Designing a minibinder against carbon monoxide dehydrogenase subunit G

The binder covers a broad surface of carbon monoxide dehydrogenase subunit G, where glycine-rich strands and loops meet helices bearing nonpolar side chains. All structures and binding outcomes here are computed, not measured.

Target sequence: MELKEEIFIPASRETVYAALNDTEMLKACIPGCEELIRHSDTELEAKVVLKVGPVKARFAGKVTLNPYDPPRAFSLTGEGNGGAAGFAKGGADVVLEEVEGGTRLTYEAKADIGGKLAQLGSRLVQGTAKKLSAKFFACLAEKVSEGEAAPAA

Starting binder, 82 residues: DNLDEELGITEEDLRLGRELVKEAARRAGVEVEFEESRESRRKRALAYILVALQLIFYAGSGKKMNIYLLIFFQALAAYVNQ

1. Binder D13 forms a salt bridge with target R123, binder I49 rests against target L117, L120, G121 and V125, and binder F57 covers target G78, E79, A88 and K89. How would you describe the impact of D13->Y/I49->Y/F57->H on binding? Prediction: Negative, most likely. Y13 trades the salt bridge for a backbone hydrogen bond to target L120, Y49 keeps the same neighbours, and H57 only grazes its patch. Losing the phenylalanine's packing may matter, but no single edit can be blamed.

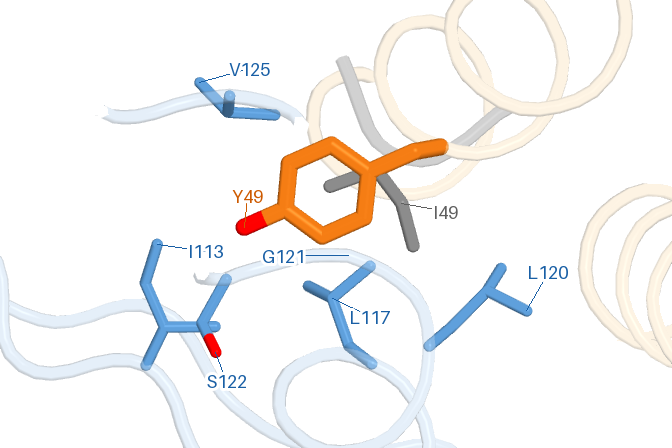
I49->Y beside target L117, L120, G121 and V125, with the old side chain gray, the new one orange and target residues blue. Throughout, dashed lines are the polar contacts of just the one model drawn; only those that persist from model to model count as bonds in the text.

2. Binder K63, in a loop, just brushes target K62. Rate K63->G: helps, hurts, or neutral? Prediction: Neutral. Glycine stays in faint contact with target G61 and K62, suggesting that the lysine side chain adds little.

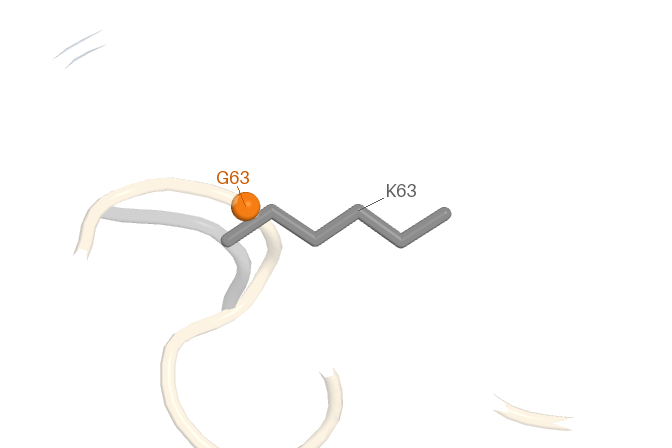
K63->G, with no target residue near enough to be drawn.

3. Binder L46, in helix 3, lies against target L124, V125 and T128. Does L46->Q compromise recognition of the target? Prediction: No, recognition is essentially unaffected. Glutamine packs only against target L124 but also hydrogen-bonds to its backbone, which may offset the lost nonpolar contact.

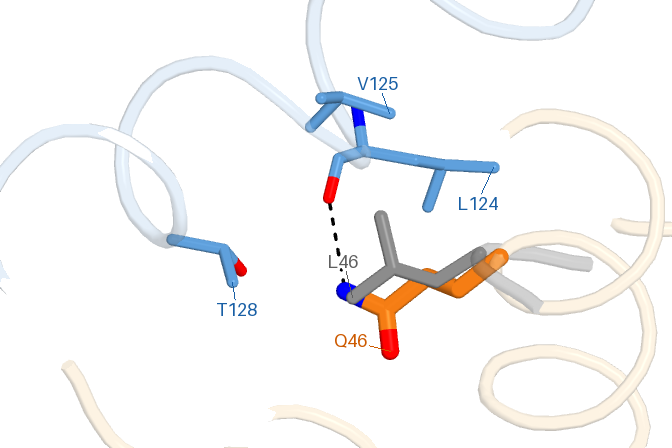
L46->Q with target L124, V125 and T128.

4. Binder N66, in strand 2, touches target L76. What is the expected affinity change for the N66->D variant? Prediction: None to speak of. Aspartate keeps that contact, probably because it closely matches asparagine in size and shape despite its charge.

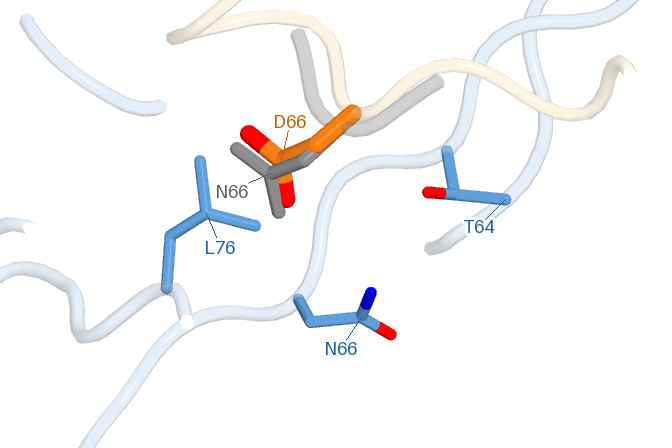
N66->D with target T64, N66 and L76.

5. Binder Q54, in helix 3, leans on target L50 and F59. How would you describe the impact of Q54->A on binding? Prediction: Negligible, most likely. Alanine hardly reaches either residue, but binder F73 and Q74 now meet target L50, perhaps compensating.

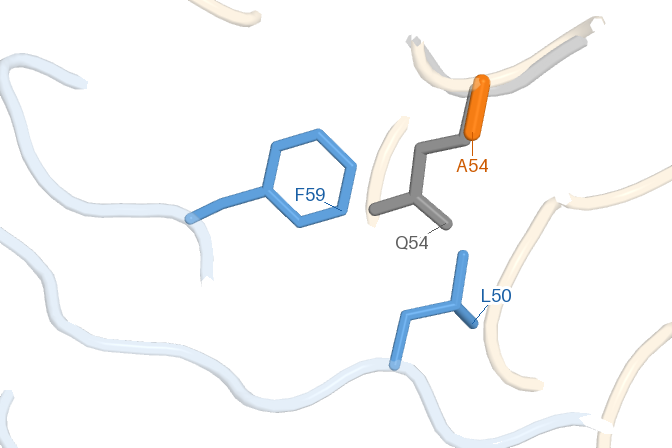
Q54->A with target L50 and F59.

6. Binder E33 pairs backbone to backbone with target K56, as binder M65 does with target K62 and T64, while binder A47 touches target V52. Rate E33->L/A47->I/M65->N: helps, hurts, or neutral? Prediction: Hurts badly. The binder can no longer be placed reliably on the target, so contacts offer no explanation. Crowding by isoleucine or disturbed strand pairing is possible, but the edits cannot be separated.

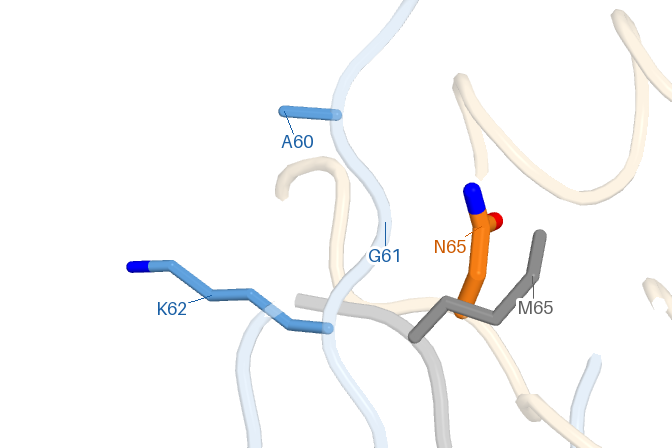
M65->N with target A60, G61 and K62.

7. Binder L76, in helix 4, rests on target L132. Does L76->A compromise recognition of the target? Prediction: No, recognition improves, and the edit is carried forward in the best design so far. Alanine still touches target L132, and binder Y68 gains target L26, although a few contacts elsewhere disappear. A smaller side chain may let the helix settle more comfortably.

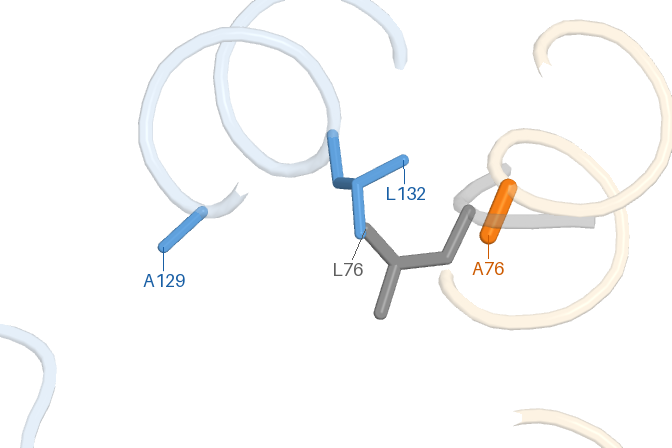
L76->A with target A129 and L132.

8. Binder Y68, in helix 4, hydrogen-bonds to the backbone of target L20 and nestles among target L20, L26, F74, L76 and F136. What is the expected affinity change for the Y68->F variant? Prediction: A decrease. Phenylalanine contacts target F74, L76 and V94 but cannot make the hydrogen bond. The hydroxyl probably anchors the ring in this nonpolar pocket.

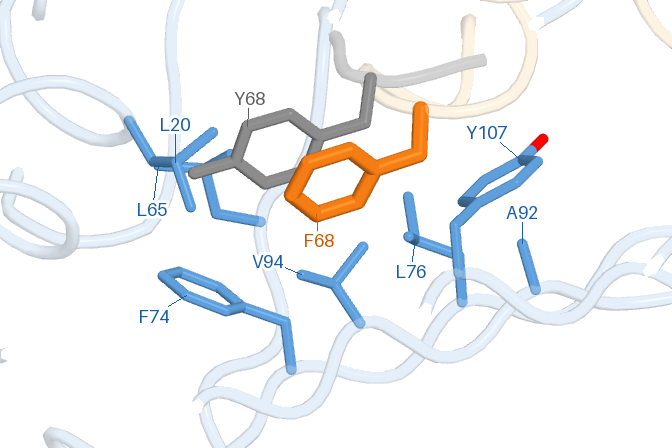
Y68->F with target L20, F74, L76 and V94.

9. Binder A47, in helix 3, sits against target V52. How would you describe the impact of A47->G on binding? Prediction: Negligible, most likely. Glycine nearly loses that contact. Gains elsewhere, including a salt bridge from binder E35 to target K51, may balance the lost packing.

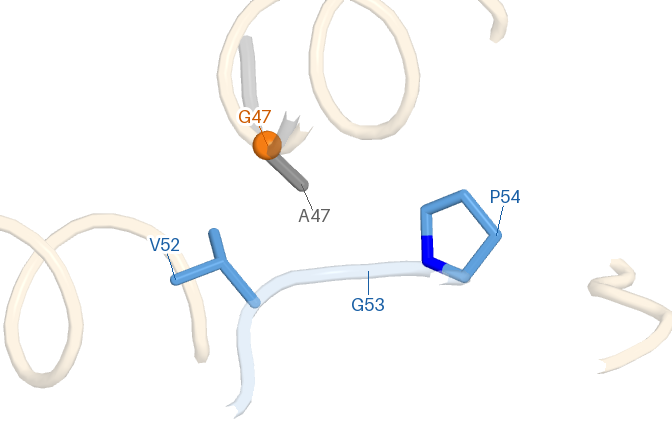
A47->G with target V52, G53 and P54.

10. Binder Q74, in helix 4, contacts target I30 and V48. Rate Q74->H: helps, hurts, or neutral? Prediction: Helps, and it joins L76->A in the best design so far. Histidine keeps both contacts, adds target P31 and L50, and hydrogen-bonds to the backbone of target V49. A flat ring with polar nitrogens seems well suited to nonpolar side chains bordering an accessible backbone.

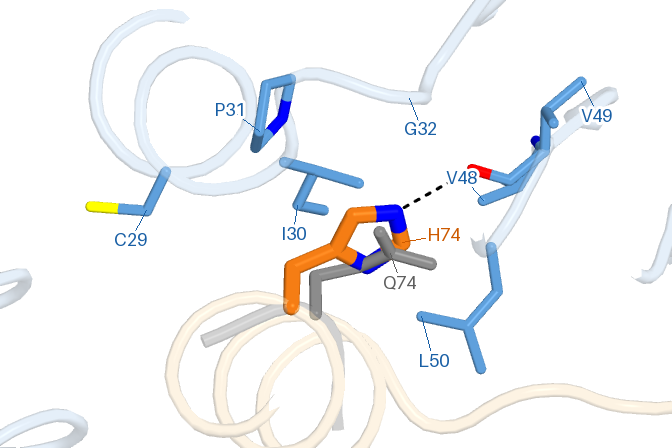
Q74->H with target I30, P31, V48, V49 and L50.

11. Binder N66 still rests against target L76. Does N66->S compromise recognition of the target? Prediction: Yes, recognition is severely compromised. Serine scarcely reaches that leucine, and binder L53 and Q54 lose target L117 and F59, respectively. Since aspartate is tolerated in an earlier design, side-chain reach may matter more here than charge.

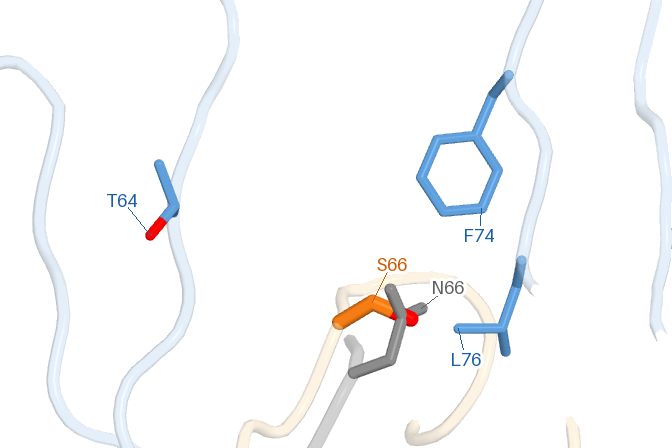
N66->S with target T64, F74 and L76.

12. Binder R42 grazes target L124 and T128, binder L50 grazes target V52 and L132, and binder I71 sits among target L26, C29, I30, F136 and L140. What is the expected affinity change for the R42->F/L50->I/I71->A variant? Prediction: None to speak of. F42 settles onto target L124 and T128, and I50 onto target V52, while A71 keeps only target I30 and F136. The gains and losses may cancel.

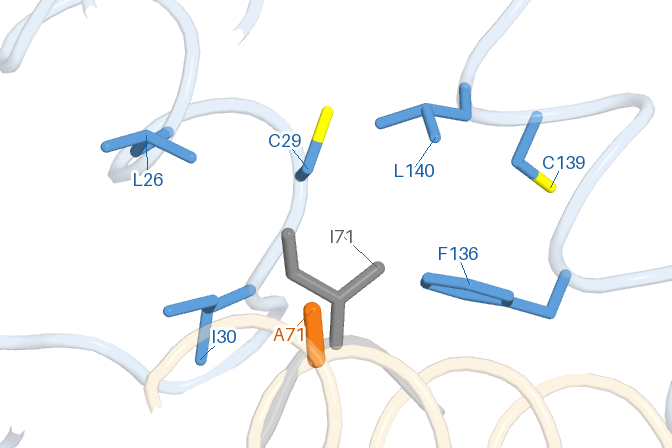
I71->A with target L26, C29, I30, F136 and L140.

13. Binder A52, in helix 3, makes only glancing contact with target L117. How would you describe the impact of A52->G on binding? Prediction: Negative, most likely. That contact stays faint, so it explains little. Glycine's flexibility may loosen this part of the helix, consistent with binder Y48 losing target P54.

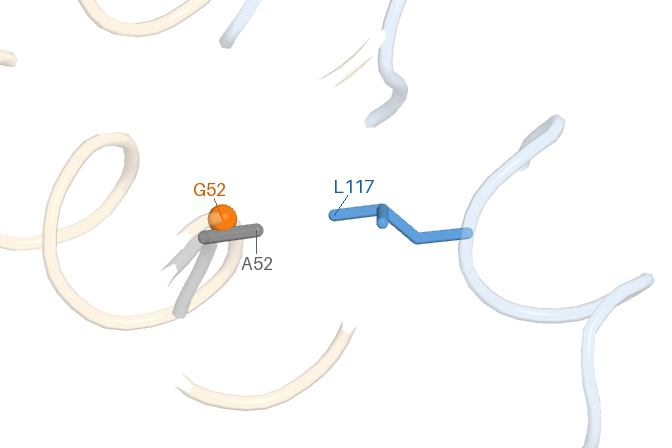
A52->G with target L117.

14. Binder L20, in helix 2, touches target A85, K116 and L117. Rate L20->I: helps, hurts, or neutral? Prediction: Neutral. Isoleucine gives up target A85 but keeps the other two, so either nonpolar shape appears to serve.

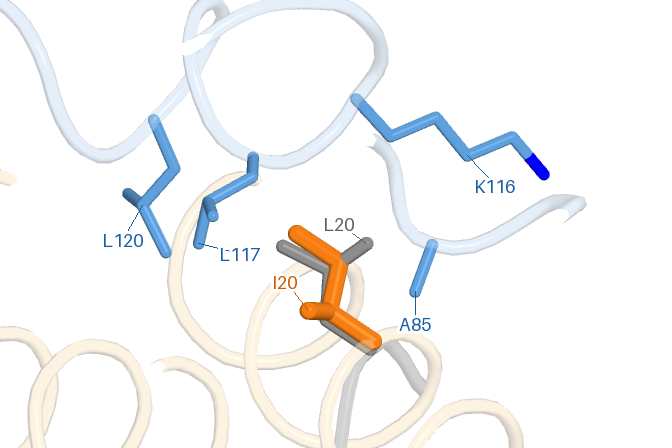
L20->I with target A85, K116, L117 and L120.

15. Binder D13, in helix 2, touches target L120 and pairs its charge with target R123. Does D13->Y alone compromise recognition of the target? Prediction: No, recognition is about the same. Tyrosine lies against target L120 and L124 and hydrogen-bonds to the former's backbone, plausibly making up for the salt bridge. This points toward I49->Y or F57->H as the liability in variant 1, though the surrounding design differs.

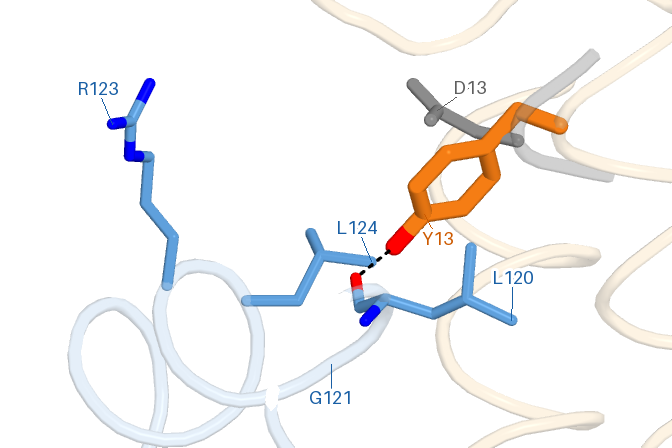
D13->Y with target L120, G121, R123 and L124.

16. Binder L20 contacts target A85, K116 and L117, binder loop residue E39 skims target G53 and P54, and binder R42, in helix 3, skims target L124 and T128. What is the expected affinity change for the L20->I/E39->L/R42->F variant? Prediction: An increase, and all three edits are kept. I20 retains target K116 and L117, L39 only brushes target G53, and F42 packs against target L124 and T128. The new aromatic contact is a plausible contributor, especially as L20->I alone is neutral, but neither R42->F nor E39->L is tested by itself.

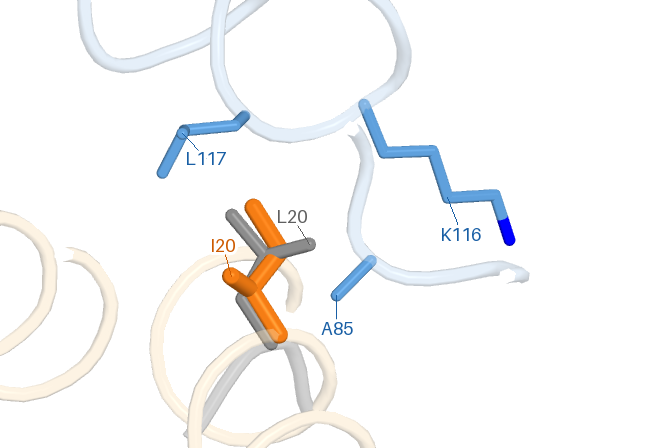
L20->I with target A85, K116 and L117.

The best design overall is variant 16, which carries L20->I/E39->L/R42->F/Q74->H/L76->A. It is predicted to bind far better than the starting design, and its interface is modelled with confidence.

Final binder: DNLDEELGITEEDLRLGREIVKEAARRAGVEVEFEESRLSRFKRALAYILVALQLIFYAGSGKKMNIYLLIFFHAAAAYVNQ

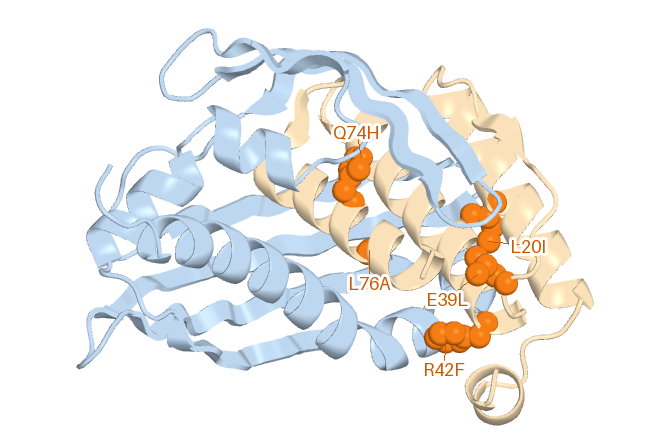
The whole final complex, with the target pale blue, the binder pale orange and side chains that differ from the start as orange spheres.

The predictions favor a binder that combines nonpolar packing with hydrogen bonds to the target's backbone. In binder helix 4, that means tyrosine at 68 and histidine at 74, bonding to target L20 and V49 respectively, with a small alanine at 76 against target L132. The binder's strands pair with the target through E33 and M65, and binder position 66 does best with the reach of asparagine or aspartate toward target L76. With less certainty, the predictions favor keeping binder I49 and F57 and placing phenylalanine at 42, together with I20 and L39. Binder positions 13, 46, 54 and 63 tolerate the substitutions tried. The edits to avoid are N66->S, Y68->F and A52->G, along with the combinations D13->Y/I49->Y/F57->H and, especially, E33->L/A47->I/M65->N.